A binder for this site has to satisfy many charged groups at once. The target, SH3 domain-containing protein 3 from Mesangiospermae, offers a helical surface where glutamates and aspartates lie among arginines, lysines and histidines, with few hydrophobic side chains between them. Covering such groups strips them of water, a cost that hydrogen bonds and salt bridges must repay. All structures and binding effects described here are inferred by computation, and none has been observed experimentally.

The target sequence is: MDALRKQASKLREQVAKQQQAVIKQFGGTGYESSDVMVIDEVEMQRHQQLEKLYRSTRAGKDFQKDIVKAGEAFTAIGYKQIETGTKLSEDCCRYGAENINDNILARAASIYGDGLKNIAKEQEDLNKLLSSQILDPLRAMVTGAPLEDARHLAQRYSRMRHEAETQATEVSRRQARLREAPNPENAARLNVAEAKMKELKANMAVLGKEAAAALAAVEAQQQRLSFQRLVAMVSSL

The starting design, a 75-residue minibinder, is: SRLTKEELAEVFDVLALTFPGSPEDLAEHRRLFDEAETQEEKVRRIRSMMNDMPYDDLSPLAKEYFNLAVDELDR

Folding the sequences together gives this model.
Amino acid sequence: MDALRKQASKLREQVAKQQQAVIKQFGGTGYESSDVMVIDEVEMQRHQQLEKLYRSTRAGKDFQKDIVKAGEAFTAIGYKQIETGTKLSEDCCRYGAENINDNILARAASIYGDGLKNIAKEQEDLNKLLSSQILDPLRAMVTGAPLEDARHLAQRYSRMRHEAETQATEVSRRQARLREAPNPENAARLNVAEAKMKELKANMAVLGKEAAAALAAVEAQQQRLSFQRLVAMVSSL
Amino acid sequence: SRLTKEELAEVFDVLALTFPGSPEDLAEHRRLFDEAETQEEKVRRIRSMMNDMPYDDLSPLAKEYFNLAVDELDR
């Protein structure tokens, strides 16, 4: 923690003095192709698969948020229509009640006011249906545990891949040191580094498979729900 | 479980400096983190923000704070 706090303080100072460009310094320590076998083709394909699924589920979440935002705006307009229509209904009914003595307009106003009351009721029912059957399910998925848990697994995979890249550099350094100074101690240190690398690769394979399956399941759920709710919304409108 | 709420706020603040999303998204994450009352809730809010921060795009310092948060989640 203390070493990180010193670096964080430097970052905060740097951000205060500069704008965008300094903030996005990627962790590119200049990974070089030095015959390090950190990422084989299988793990590269897994990385690409997870990146695609991460982007797709992010896009799916953002789309659901957009639908919710639009639906909330629509229902807000609907309640304003109900408010103004209800006032006209009340004014019409009041005129009809206060001018009951065979005034043709008073009778028409009573009939029209009752009609407006029924229209306002139907508009309110539509708004409630939109909120409960369209917007609420989408909100629940946007904040739901399945997406968060699936993304967490993918982020753990990415971290482990970075650890494997670091460990592959260590294996390469131990190989070079053993070539320069062949002895039992350097051979043992290389064996330890290689064993750790093997364990990281095994764990990555398991975690990558779990992350991909979880993200793919969420992606399918997002697409199904969003499609179903859009169809339901059009049908209700 | 070992990080205090104050230490979690430090982790949040450092990650937030490099948050790649919109200012609106960051503001929502901060609001939810500030509203969280328990250490466990604050850890979950950090996880939620981290899910919007692709690991491979993080700076080296942000990766170290990300790793601290993941280790706390895994305890």

In the starting model, the binder's third helix, the following loop and its fourth helix lie against the target around Y54 and from E148 to H162. Its first and fourth helices also touch the target's N-terminal residues. Each step makes one or more substitutions in the binder and is compared with the current lead, initially this starting design.

The L68M variant is set against the current lead, and its predicted binding is inferior. L68, in the fourth helix, rests on target M1 and L4, whereas the variant cannot be placed on the target with confidence. Methionine is also hydrophobic, but its longer, more flexible chain may fill this spot less well than branched leucine.

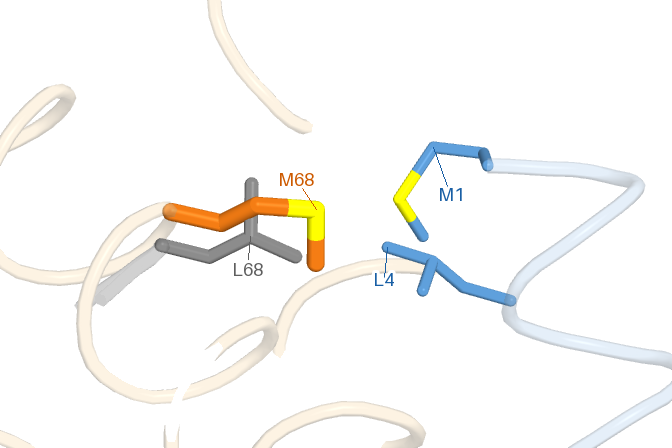
L68M is shown beside target M1 and L4, with the old side chain gray, the new one orange and target residues blue. These views use one predicted model apiece and draw its polar contacts as dashes; some don't hold up in repeat predictions, and the text doesn't count them.

Y55E is predicted to be detrimental to binding. Binder Y55, in the loop after the third helix, lies against target S158, R159 and H162 while its backbone hydrogen-bonds to target Q155. Glutamate might seem a natural partner for that arginine, yet no reliable pose emerges, suggesting that the broad ring matters more here than a complementary charge.

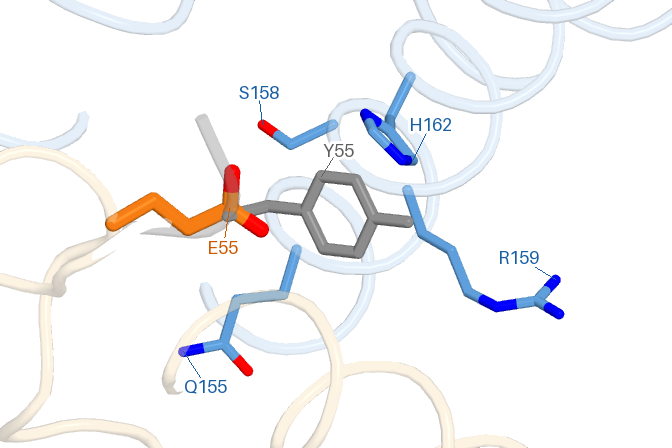
Y55E is shown with target Q155, S158, R159 and H162.

E10S/L17P/R47Q/D74L is a predicted loss for binding. It removes the salt bridges from binder E10, R47 and D74 to target R5, D149 and R156, respectively. It also puts proline, a helix breaker, where the first helix touches target L11. The model finds no convincing placement, and the blame cannot be assigned to any one substitution.

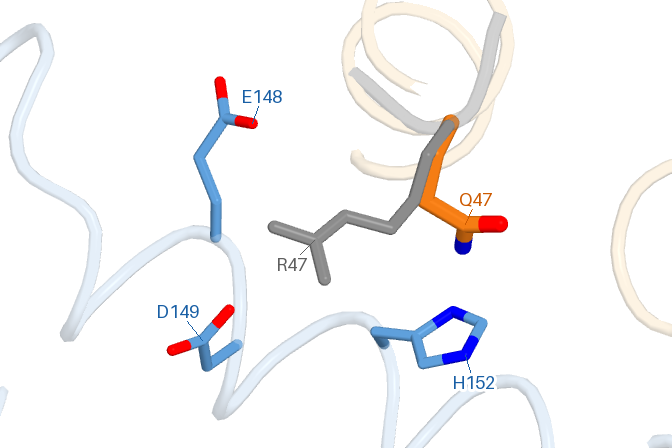
R47Q is shown near target E148, D149 and H152, with the variant overlaid on the earlier design's pose.

Predicted affinity following P54N/K63R turns out much higher. In the binder's loop, N54 stays against target Y54 as the proline did, while in the fourth helix R63 settles on target H162, which the lysine only grazed. The binder shifts, adding contacts with target M1 and A8, while its R47 leaves target D149 and H152. A more adaptable loop or arginine's broad, flat end could be responsible, but the two are not tested separately. This variant becomes the current lead.

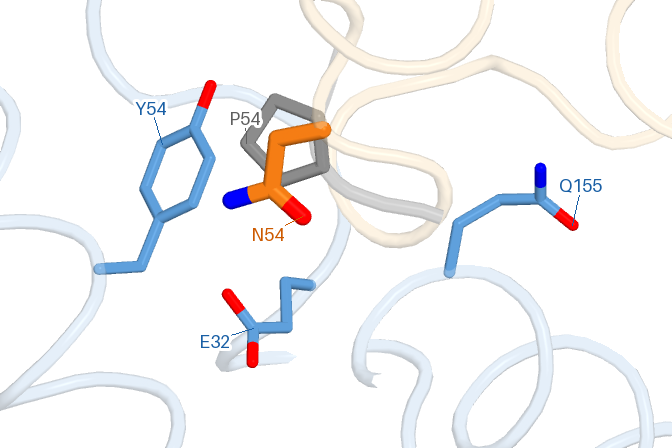
P54N is shown with target E32, Y54 and Q155.

The E7R/L68E variant shows greatly reduced binding in the model. Binder E7 had paired with target R5, and binder L68 had nestled against target A3, L4 and Q7. Neither replacement keeps a stable contact, and as the pose moves, binder E10 also loses target R5. Placing a positive charge beside an arginine and a negative one on a largely hydrophobic patch are both plausible causes.

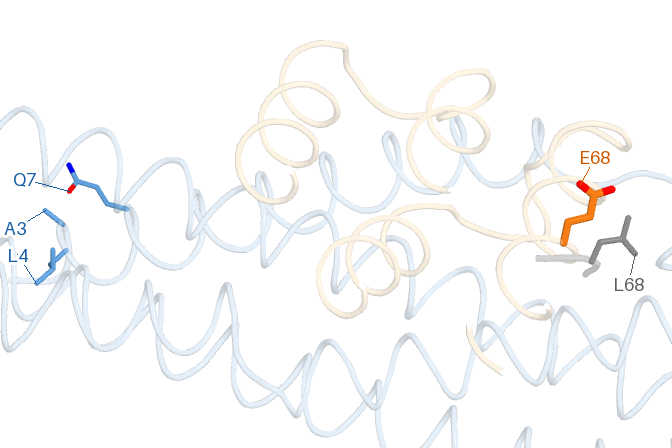
L68E is shown with target A3, L4 and Q7.

Set against the current lead, E7S/N54D/D56I/A69L is computed to be far inferior, with no dependable pose. Serine gives up the salt bridge to target R5, and isoleucine can reproduce neither binder D56's bridge to target R161 nor its hydrogen bond to target H162. The variant also puts a charge beside target Y54 and adds bulk near target L4, so several explanations remain open.

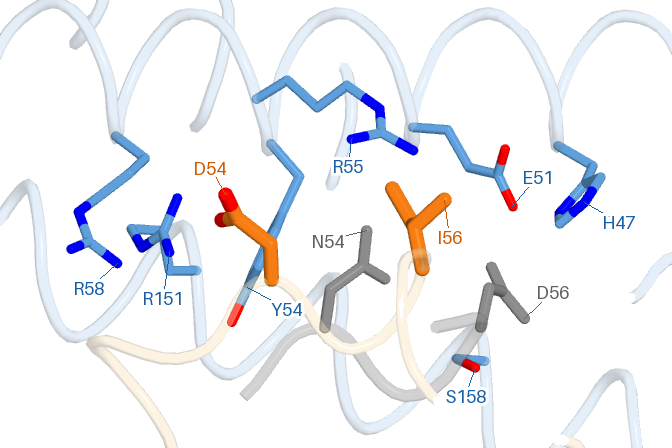
D56I and N54D are shown among target residues including E51, Y54, R58 and S158.

D52E/Y55A/S59Y/L61W is predicted to be highly detrimental. It lengthens the binder aspartate that pairs with target R151, removes the ring at binder position 55, and introduces large aromatics near target Y31 and Q14. No trustworthy complex results. The lost ring echoes Y55E, although crowding by the new aromatics could matter as much.

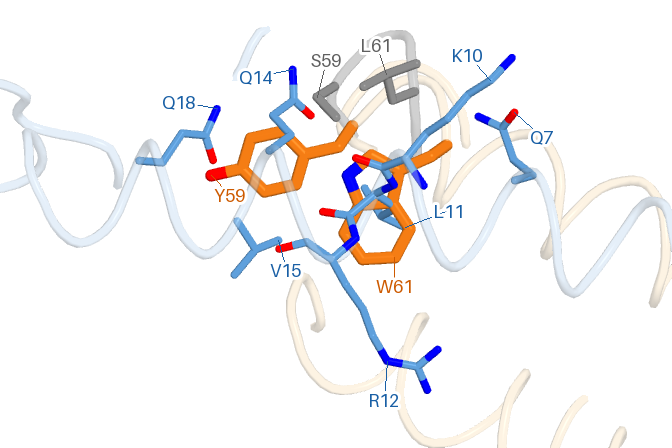
L61W and S59Y are shown near target Q7, L11 and Q14, with the variant superimposed on the earlier design's pose.

D56N is a predicted gain for binding. In the binder's loop, aspartate had bridged to target R161 and hydrogen-bonded to target H162. Asparagine gives up the bridge, keeps H162, and adds hydrogen bonds to target E51 and S158. The likely reason is that an amide can donate as well as accept hydrogen bonds, so it can sit beside a glutamate that would repel aspartate. The substitution joins the current lead.

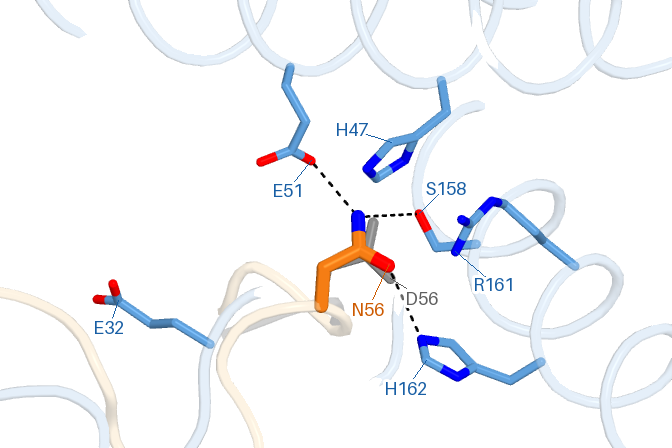
D56N is shown with target residues including E51, S158, R161 and H162.

Computed affinity following N54M/N56Y/R63K/V70W turns out much lower, and the binder's placement becomes uncertain. Both loop asparagines had been hydrogen-bonding to target E51, and both are replaced by larger, less polar residues. The variant also exchanges the arginine now paired with target D35 for lysine and puts tryptophan where valine met target R159. Lost hydrogen bonds and crowding could each contribute.

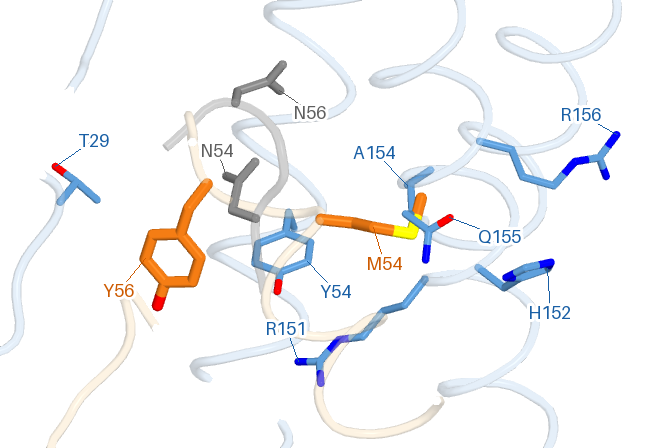
N56Y and N54M are shown near target Y54, R151 and Q155, with the variant overlaid on the earlier design's pose.

The P20Y variant shows sharply reduced predicted binding and yields no credible pose. Binder P20, in the loop after the first helix, has no lasting contact with the target, so the contacts do not explain this result. The proline may help shape the binder itself.

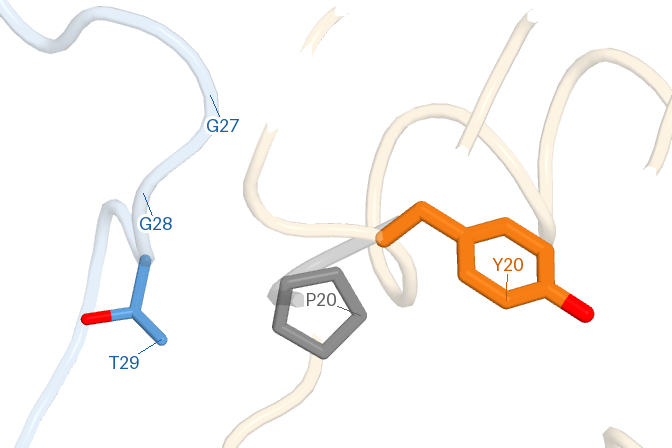
P20Y is shown near target G27, G28 and T29, with the variant placed in the earlier design's pose.

Against the current lead, D25E/Y55Q is predicted to be inferior. In the second helix, E25 behaves as the aspartate did, pairing with target R58 while lying near the like charge of target D62. Binder Q55 touches target S158 and hydrogen-bonds to the backbone of target Q155, but no longer covers target R159 and H162. Neighboring contacts also rearrange. The missing ring is the likelier cause, in keeping with the other replacements at position 55, though this step does not isolate it.

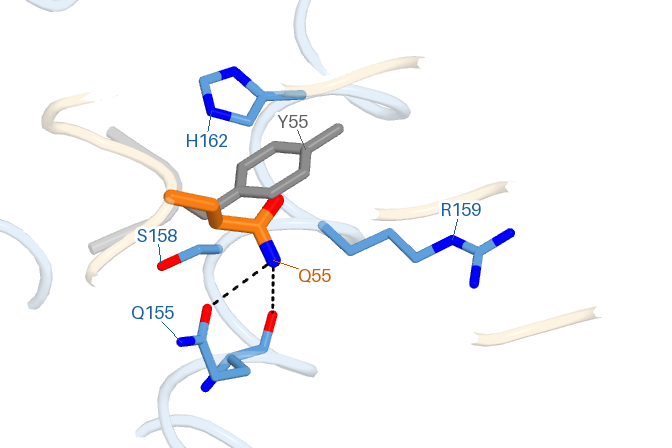
Y55Q is shown with target Q155, S158, R159 and H162.

L17E/T18S/F19Y/V70A is predicted to be beneficial. Binder positions 17 and 18 give up their contacts with target R12 and L11, the new Y19 just brushes target R58, and A70 still rests on target R159. The pose shifts, loosening the first helix from target M1 and A8 and letting binder R47 form salt bridges with target E148 and D149. The gain may come from this reseating, but no single substitution can be credited. All four are carried into the current lead.

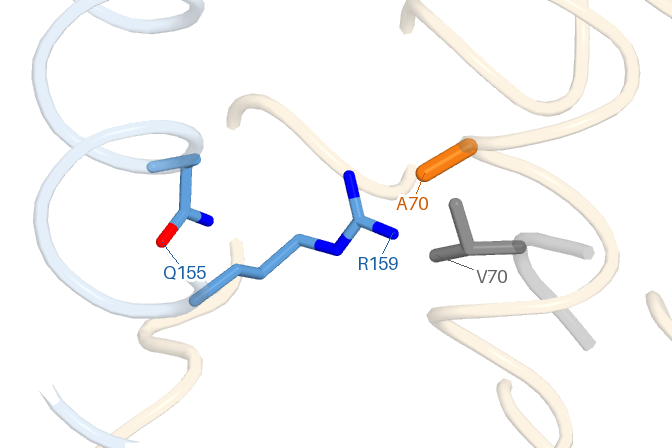
V70A is shown with target Q155 and R159.

N51L/N56S/N67Q/D74W is a large predicted loss, leaving no well-defined complex. Binder N51, in the third helix, hydrogen-bonds to target R151 and the backbone of target E148, and a leucine side chain can make no such bonds. Serine shortens binder N56's reach toward target E51 and S158, glutamine lengthens a hydrogen-bonding partner of target R159, and tryptophan adds bulk near target H152. The individual costs are unknown.

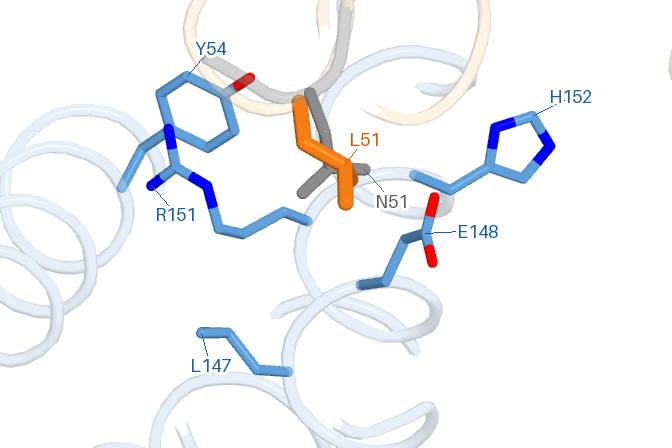
N51L is shown near target Y54, E148, R151 and H152, with the variant superimposed on the earlier design's pose.

Modelled affinity following L61Q/F66Q/A70G/D74S turns out much lower. Binder F66 had lain against target Q155 and R159, with A70 also on R159, and neither replacement holds its contact. Nor does S74 keep the aspartate's slight touch on the target. Binder Q61 finds target Q7, L11 and Q14, but the pose moves and binder R47 loses its salt bridges. The fourth helix probably needs its nonpolar face, and glycine may also weaken the helix.

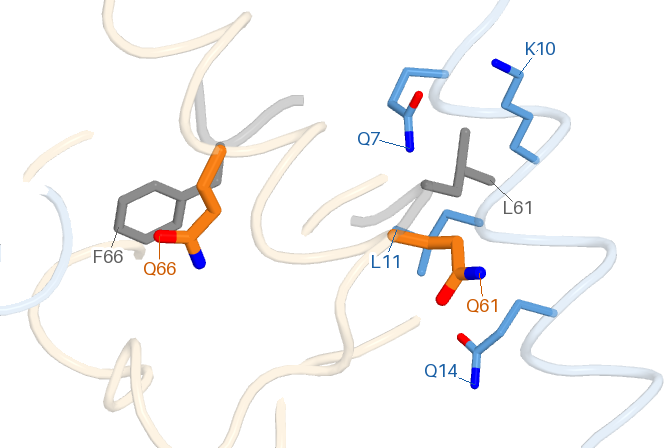
F66Q and L61Q are shown with target Q7, K10, L11 and Q14, with the old binder overlaid on the new pose.

The N67D variant shows essentially unchanged predicted binding. Its fourth-helix hydrogen bond to target R159 becomes a salt bridge, while binder N51 loses a hydrogen bond to target R151. These effects may cancel, or the extra charge may offer little to an arginine already paired with binder D71. The current lead keeps N67.

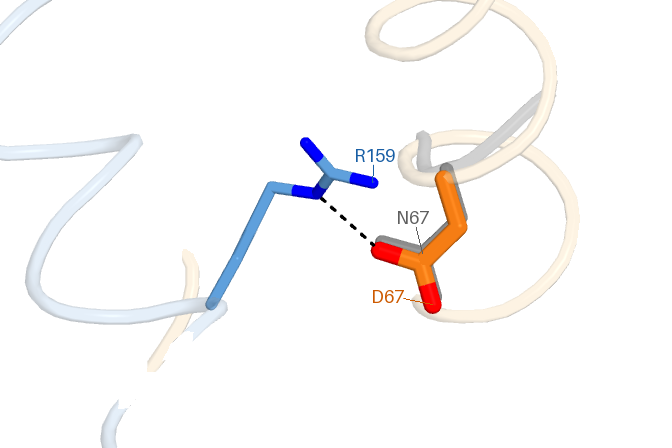
N67D is shown with target R159.

Compared with the current lead, R47G/D71F is computed to be far inferior and cannot be positioned reliably. Glycine removes the side chain that pairs with target E148 and D149 and leans on target H152, while phenylalanine removes the salt bridge to target R159. Either loss could be costly, and glycine may also loosen the third helix.

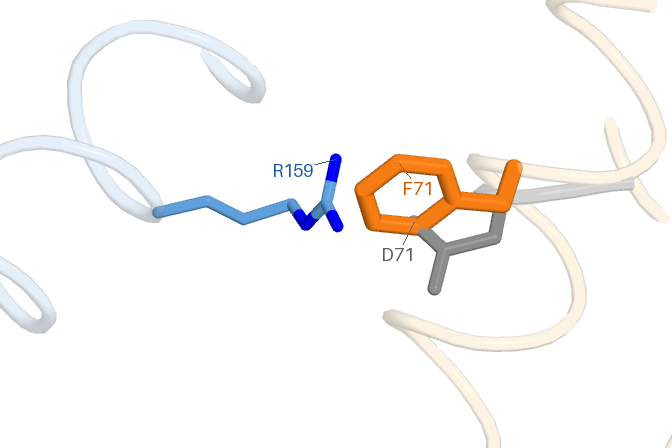
D71F is shown beside target R159, with the variant placed in the earlier design's pose.

R45F is predicted to be neutral for binding. Although position 45 belongs to the binder's third helix, neither arginine nor phenylalanine makes a persistent target contact there, which probably explains why so large a chemical change matters so little. It is not carried forward.

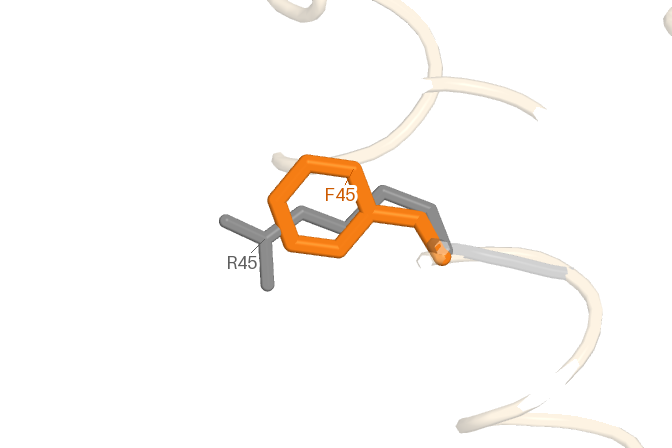
R45F is shown with the old binder overlaid on the new pose and no target residue close enough to draw.

N54L is a large predicted loss for binding, with no secure pose. Binder N54 rests on target Y54 and hydrogen-bonds to target E51. Leucine is similar in size but has no amide to offer that glutamate. The earlier proline had none either and still gave a pose, so loop geometry may matter alongside the hydrogen bond.

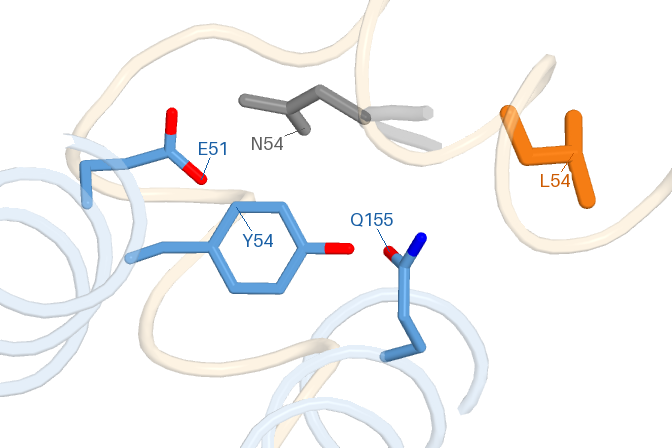
N54L is shown with target E51, Y54 and Q155, with the variant superimposed on the earlier design's pose.

The best design overall carries L17E/T18S/F19Y/P54N/D56N/K63R/V70A. It is predicted to bind far better than the starting design, and its interface is modelled with confidence.

Its sequence is: SRLTKEELAEVFDVLAESYPGSPEDLAEHRRLFDEAETQEEKVRRIRSMMNDMNYNDLSPLAREYFNLAADELDR

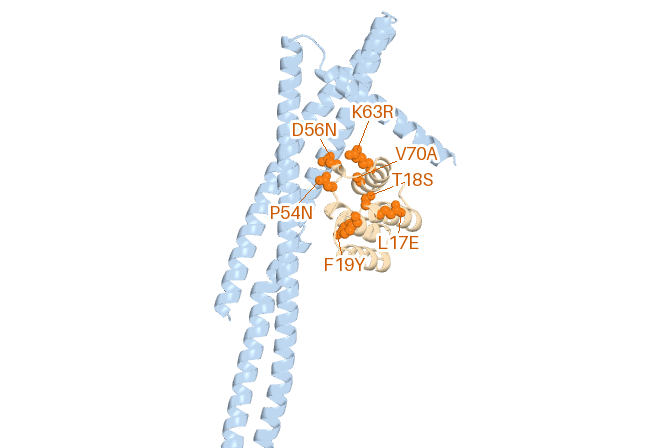
The whole final complex is shown with the target pale blue, the binder pale orange and side chains that differ from the start as orange spheres.

For this target, the predictions favor an interface built on binder positions 47 to 56, supported by one face of the fourth helix. In the loop, they favor asparagines at 54 and 56 to hydrogen-bond with target E51, and a tyrosine at 55 to cover target S158, R159 and H162. Single substitutions support these three choices most directly.

The remaining preferences rest on modelled contacts and mostly on combined substitutions. Binder R47 supplies a positive charge for target E148 and D149, N51 supplies an amide for target E148 and R151, and D25 and D52 meet target K65 and K61. Around target R159, the predictions favor an aromatic ring at binder position 66, a small nonpolar residue at 70, an acid at 71, and either asparagine or aspartate at 67.

They argue against replacing the loop asparagines with hydrophobic or bulky residues, removing the ring at 55, or putting glycine into the contacting helices. They also favor keeping binder P20 and L68, even though neither belongs to the final interface. Finally, a salt bridge is not automatically an improvement on this charged surface: adding one at binder position 67 leaves predicted binding about the same, while trading one for neutral hydrogen bonds at 56 improves it.